# A nanobody against a DUF296 domain-containing protein

The starting design was a nanobody set against a DUF296 domain-containing protein from an Acidobacteriota bacterium.

Target: MKSQTFPQHRDHLLVLNPNDEFFACLTEFAKKTGIEGARFAAIGAFESSTVAYWNRETRQYENMEVSEQVEVASLSGSIGRSGDDVKIHAHAVLDRRYGSAIGGHLVRGVVYPTLEIFVVDYGTRLTRRMDDKTGLWLLDL

Starting nanobody: EVQLVESGGGLVQAGGSLRLSCVASGITIGNNYMAWYRQPPGNERDWVATIILKYIFYADSVKGRFTVSRDNAKNTLYLQMNSLEPEDTATYYCWDKMNSIWGQGTLVTVSS

Structure prediction before any mutation:
Amino acid sequence: MKSQTFPQHRDHLLVLNPNDEFFACLTEFAKKTGIEGARFAAIGAFESSTVAYWNRETRQYENMEVSEQVEVASLSGSIGRSGDDVKIHAHAVLDRRYGSAIGGHLVRGVVYPTLEIFVVDYGTRLTRRMDDKTGLWLLDL
Amino acid sequence: EVQLVESGGGLVQAGGSLRLSCVASGITIGNNYMAWYRQPPGNERDWVATIILKYIFYADSVKGRFTVSRDNAKNTLYLQMNSLEPEDTATYYCWDKMNSIWGQGTLVTVSS
């Protein structure tokens, strides 16, 4: 087990508009605001999205395209850095038209009509480093 | 089979230019979340630039000198590198987040 304690934090609210893409907008916000370590949670809707399952046997993500409008019932994750690169790690649960859900590792999300992202900015760098065993960008505490 | 293959590296004098190519096969790169990384000799991979849909982000060290583009007809991601400096010497890799794959890399050496 690894842990890190943050002495204080700032809260931000980011609201995405139609046709905004989740990773692009959150990355831009993090760079402009100087966020180097944060967590977030979001609710809203996507008009199209991609979620994935990480297969430990193949060490590859298996993508599931969601080409239909969905409700974003849950979307949470963290913002960290790998050098100068902003690394966003997010998981989502997306509700389809008739209430069935699909979820996993979020790869892409195009917003319509809105997504509300609540960000807790720790004011401290959360470093992500490539792990040779898995090929994933893991938190390095 | 899904592959990314980089090319266009080589030896160039400081102040010179190179264009790197990353050709995808087995997938269509479309508007995928893709990135360029570089690994200087004896060091960790460093982020260079990211393209997501129409959005492009650059590391501060390359902003204004490097330009990312893609040609969907050729299924190719490009990195145009201008005003090269010796500190740009590295193996350059392309990465596709959507398919979680890396290319094999292409070596760029910038001589003073």

The structures, and whether a change raised, lowered or preserved binding, all came from computation rather than experiment. Residues are numbered sequentially along each chain, not by an antibody scheme.

The binder's Y33 in CDR1 and I52, Y55 and F57 in CDR2 covered a target helix bearing F23, A24, T27 and E28. CDR3 reached the neighbouring strands, with M98 lying against the target's T50, V107 and R108. From the framework, Y37 hydrogen-bonded to the target's D85 and K87, and W102 rested on its M130 and W137.

## CDR2 and the helix

We began in CDR2 with F57->M + Y58->H, and predicted recognition of the target was poorer than in the starting design. F57 had lain across the target's A24, T27 and E28, while Y58 only grazed its K31. The variant had no reliable pose. Losing a flat ring against the helix may have hurt, but the two substitutions could not be separated.

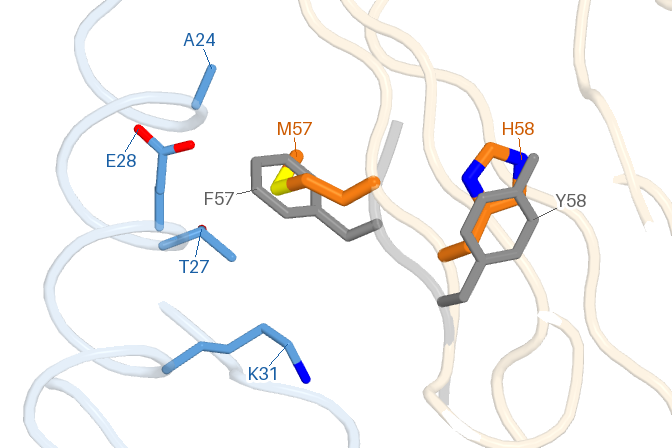
F57->M + Y58->H beside target A24, T27, E28 and K31, with old side chains gray, new ones orange and target residues blue. Dashes in these pictures mark polar contacts in a single prediction; the discussion ignores those that don't recur across predictions.

Carrying F57->Y alone, the binder was predicted to bind far worse than the start. Tyrosine adds only a hydroxyl, yet the model could no longer place the binder with confidence. Perhaps this patch of helix had no room or partner for a polar tip.

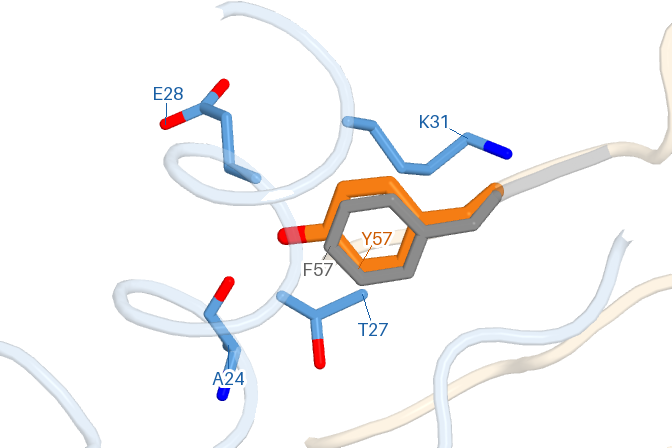
F57->Y laid onto the earlier pose, near target A24, T27, E28 and K31.

## CDR3 and the strands

With N99->T in CDR3, the modelled binder was likely tighter than the start. Asparagine had just brushed the target's N63, whereas threonine formed a backbone-to-backbone hydrogen bond with its Y61. The binder's K97 also gained contact with target F23, and its I101 with target Q60. Threonine favors an extended backbone, which may have helped the loop meet the strand. This became the best design so far.

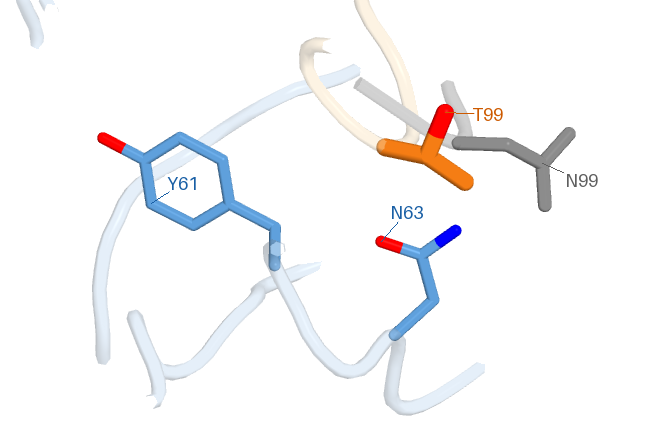
N99->T beside target Y61 and N63.

In the T99->D variant, predicted recognition was far poorer than in the best design so far. The pose that had provided the bond to target Y61 gave way to no dependable arrangement. Aspartate suits strands poorly, and its charge may have been costly to bury.

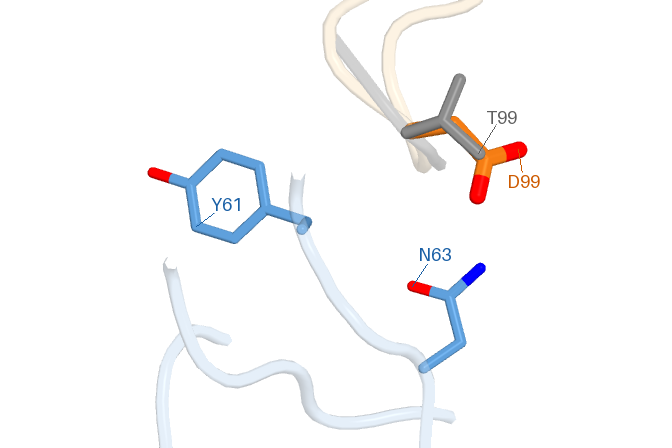
T99->D laid onto the earlier pose, near target Y61 and N63.

Carrying F57->Y + K97->L, in CDR2 and CDR3, the binder was expected to bind far worse. F57 had rested on target T27 and E28, and K97 on target F23, but the variant's placement was uncertain. Since F57->Y had already fared badly alone, this told us little about leucine.

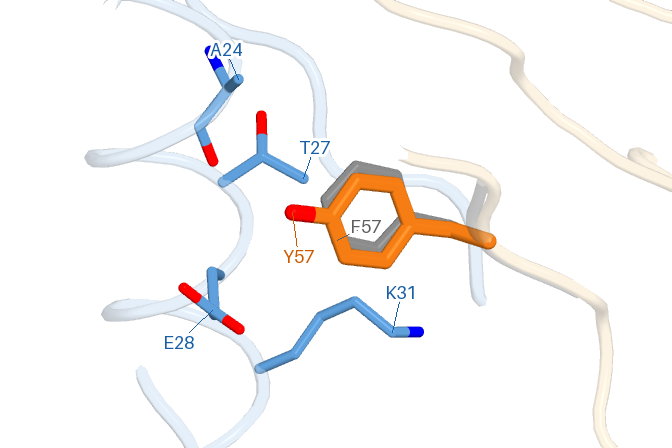
F57->Y laid onto the earlier pose, near target A24, T27, E28 and K31.

The CDR3 pair K97->I + I101->K came out likely much looser in the calculation. The old side chains had met target F23 and Q60, and no convincing pose emerged for the new ones. The exchange preserved net charge, suggesting that the location of the charge or the shape of either side chain mattered.

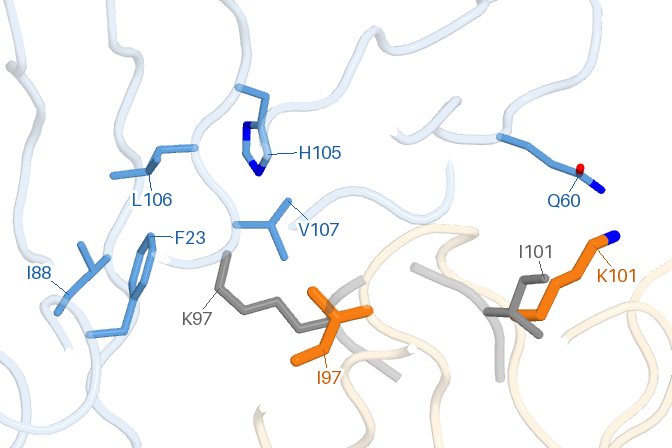
K97->I + I101->K among target F23, Q60, I88, H105, L106 and V107.

In the M98->W variant, also in CDR3, computed recognition was poorer. Methionine had fitted against target T50 and V107. Tryptophan kept V107 and reached R108, but left T50.

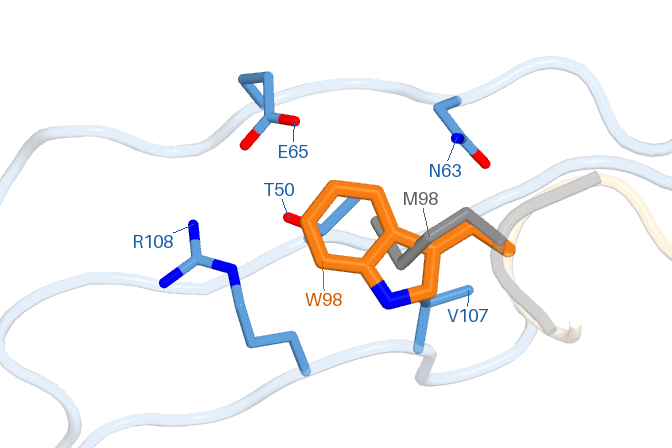
M98->W beside target T50, N63, E65, V107 and R108.

Carrying M98->Y, the binder was also predicted to bind worse. Tyrosine retained target T50 and V107, added contact with N63 and hydrogen-bonded to it through the backbone, so the contacts did not explain the decline. Flexible methionine may simply have fitted this surface better than either rigid ring.

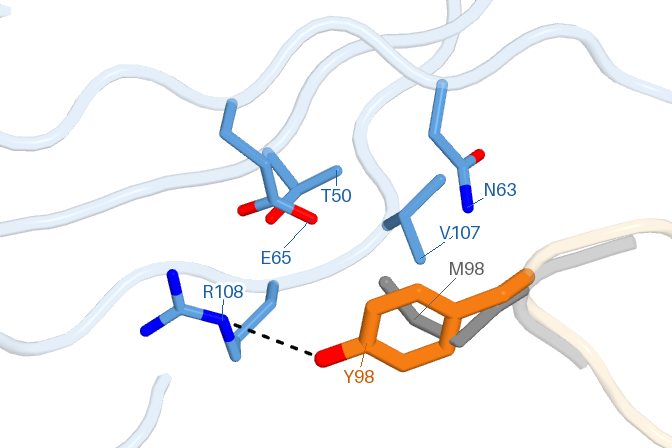
M98->Y beside target T50, N63, E65, V107 and R108.

With L53->Q + T99->Y, the modelled binder was likely tighter. In CDR2, leucine had leaned on target E21, while glutamine only skimmed E21 and V110. In CDR3, tyrosine kept the backbone bond to target Y61 and both lay against and hydrogen-bonded to N63. The binder's K97 gained a hydrogen bond to the backbone of target I88. Neither substitution could claim the gain alone, and both went forward in the new best design so far.

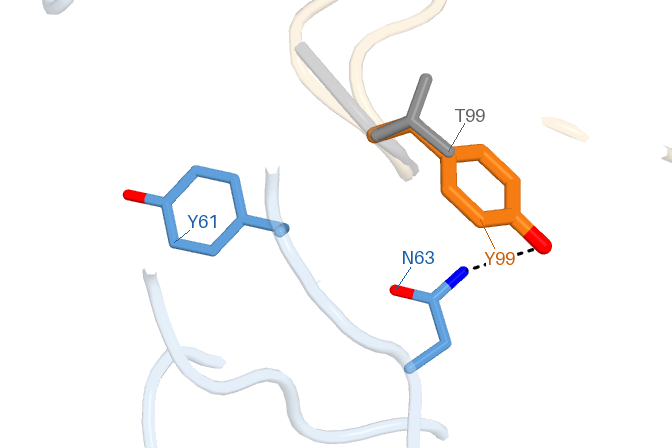
T99->Y beside target Y61 and N63.

In the CDR3 variant K97->Y + Y99->N, predicted recognition was far poorer. K97 had engaged target F23 and I88, and Y99 target Y61 and N63, but the variant found no trustworthy pose. Asparagine at 99 had allowed a pose in the start, which cast suspicion on replacing the slender, charged lysine, without proving it responsible.

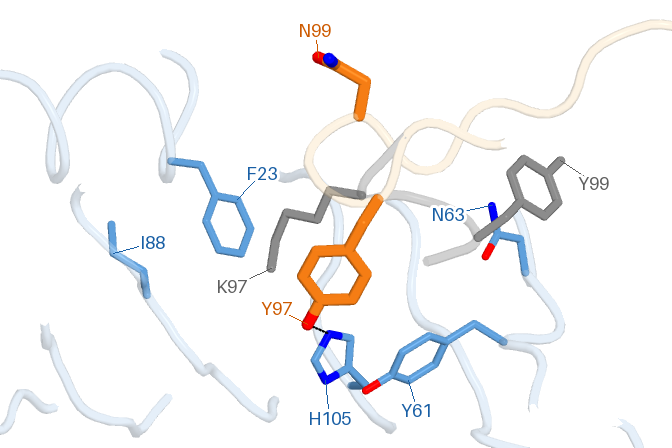
K97->Y + Y99->N among target F23, Y61, N63, I88 and H105.

Carrying S100->N in CDR3, the binder was predicted to bind better. Like serine, asparagine sat against target Y61, but it added a hydrogen bond to the backbone of target G135. The longer amide side chain plausibly bridged a gap that serine could not. This became the best design so far.

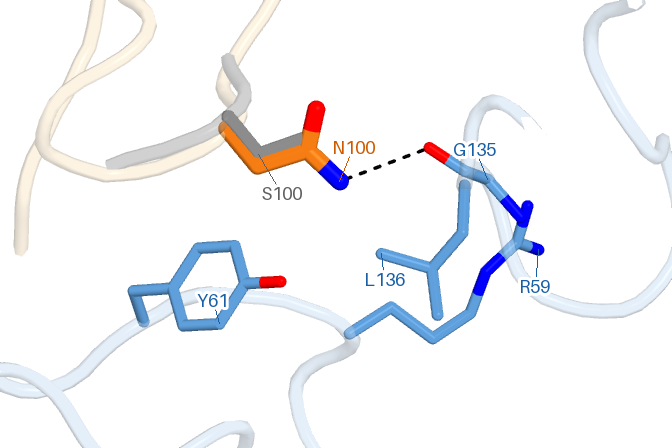
S100->N beside target R59, Y61, G135 and L136.

## CDR1 and the strand edge

With Y33->H + A59->G, the modelled binder was likely on par with the best design so far, which we kept. In CDR1, histidine only grazed the target F23 that tyrosine had covered, and the binder's K97 lost contact with F23 too. In CDR2, alanine had no steady partner, and glycine brushed target D84. A smaller ring seemed tolerable at 33, at least alongside this glycine.

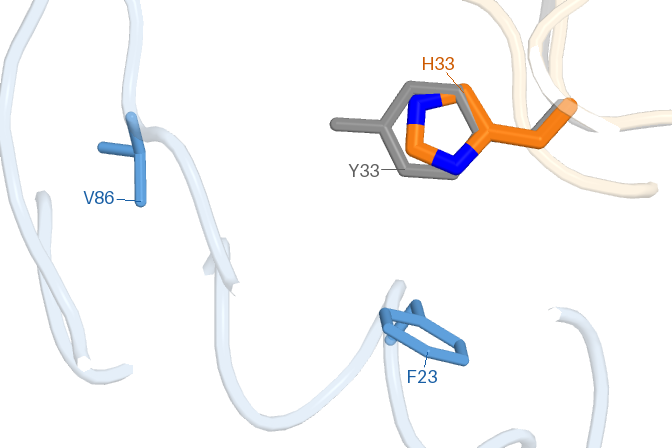
Y33->H beside target F23 and V86.

In the CDR3 variant Y99->T, predicted recognition was about equal, and the substitution was not retained. Threonine kept the backbone bond to target Y61 but gave up N63. The binder's W95 also left target W137, and its M98 left target R108. Tyrosine's extra contacts therefore appeared dispensable here.

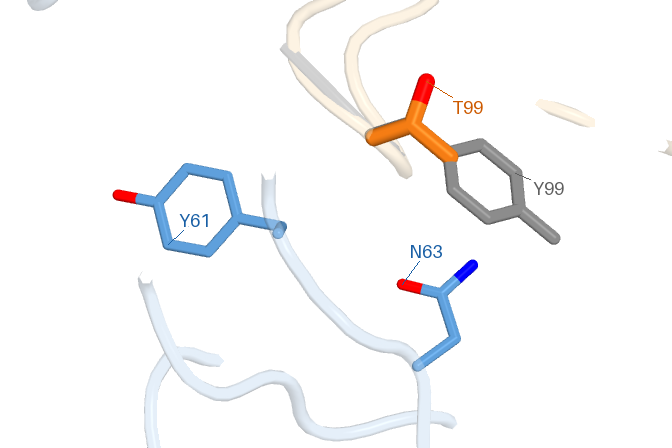
Y99->T beside target Y61 and N63.

Carrying G30->S + Y99->T, the binder was again expected to bind like the best design so far, which stood. Neither glycine nor serine at CDR1 position 30 had a lasting target contact. Threonine again held target Y61 without N63, and the binder's W95 lost target W137. The serine appeared neutral.

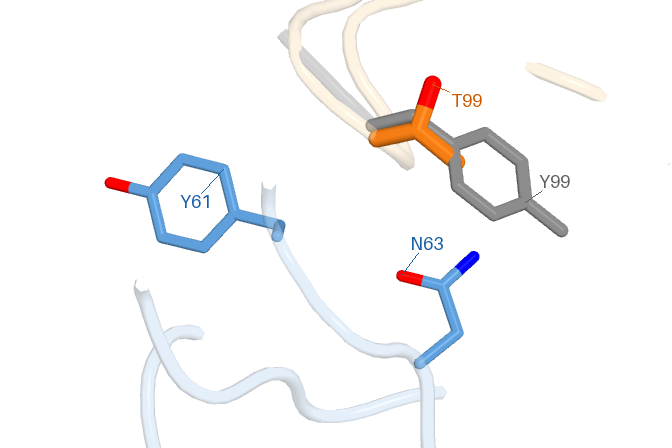
Y99->T beside target Y61 and N63.

With Y33->V in CDR1, the modelled binder was likely much looser. Valine no longer reached target F23 and merely brushed V107. The binder's K97 lost F23 as well, and its M98 lost target R108. Considering how histidine had fared, this position seemed to need the reach or flat face of a ring.

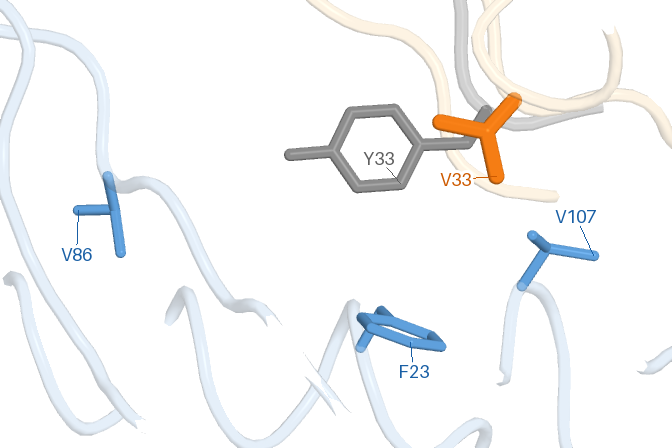
Y33->V beside target F23, V86 and V107.

In the Y99->S variant, computed recognition was poorer. Serine made only glancing contact with target Q60 and Y61, without the bonds to Y61 and N63, and the binder's M98 lost target R108. Threonine had shed the N63 and R108 contacts at no clear cost, so the missing backbone bond was the likelier cause.

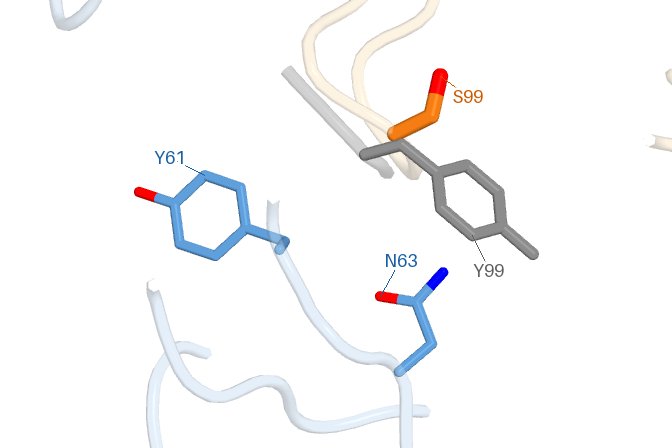
Y99->S beside target Y61 and N63.

## The helix face

Carrying F57->H in CDR2, the binder was predicted to bind far worse. Phenylalanine had spanned target T27, E28 and K31, while histidine kept only K31, and the binder's K97 lost target F23. As with tyrosine, a more polar ring seemed ill suited to lying on the nonpolar parts of these side chains.

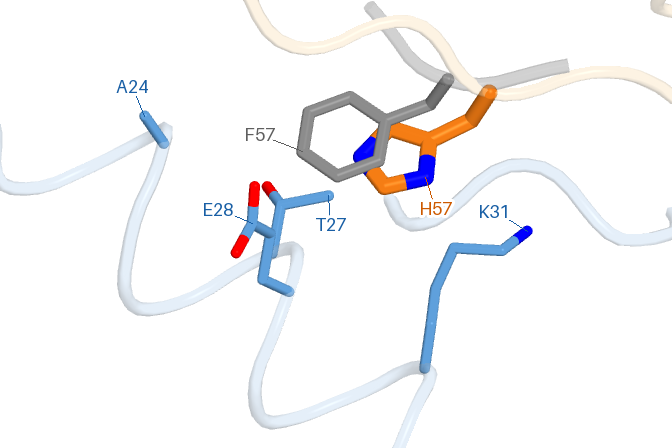
F57->H beside target A24, T27, E28 and K31.

## The whole interface

The best design overall carried L53->Q + N99->Y + S100->N. It was predicted to bind far better than the start, with moderate confidence in the modelled interface.

Final nanobody: EVQLVESGGGLVQAGGSLRLSCVASGITIGNNYMAWYRQPPGNERDWVATIIQKYIFYADSVKGRFTVSRDNAKNTLYLQMNSLEPEDTATYYCWDKMYNIWGQGTLVTVSS

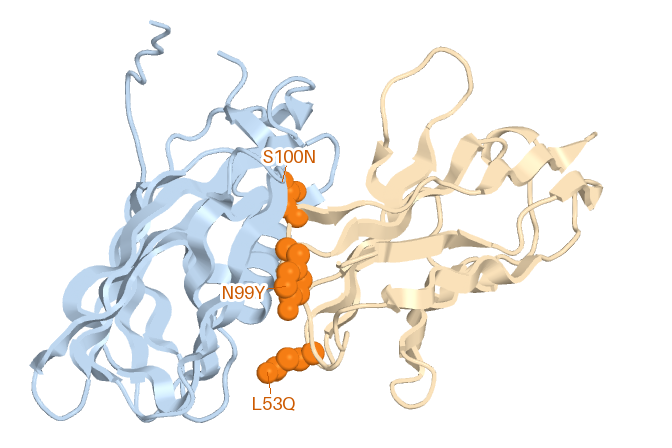
The final complex, with the target pale blue, the binder pale orange and side chains that differ from the start as orange spheres.

Against the target's helix, the predictions favored phenylalanine at binder position 57 and a ring at 33, facing target F23. In CDR3 they favored flexible methionine at 98, tyrosine or threonine at 99 with a backbone bond to target Y61, and asparagine at 100 reaching target G135. Lysine at 97 looked worth keeping, although it was never replaced alone. The binder's Y37, W47, I52, Y55 and W102 supported the interface at both start and finish, and its E44 formed a salt bridge with target R129 in the final model, but none of these was varied.

The predictions argued against polar rings at binder position 57, valine at 33, bulky aromatics at 98, and aspartate or serine at 99. Above all, they favored a close nonpolar fit on the helix and backbone pairing along the strand, with extra contacts no guarantee of a gain.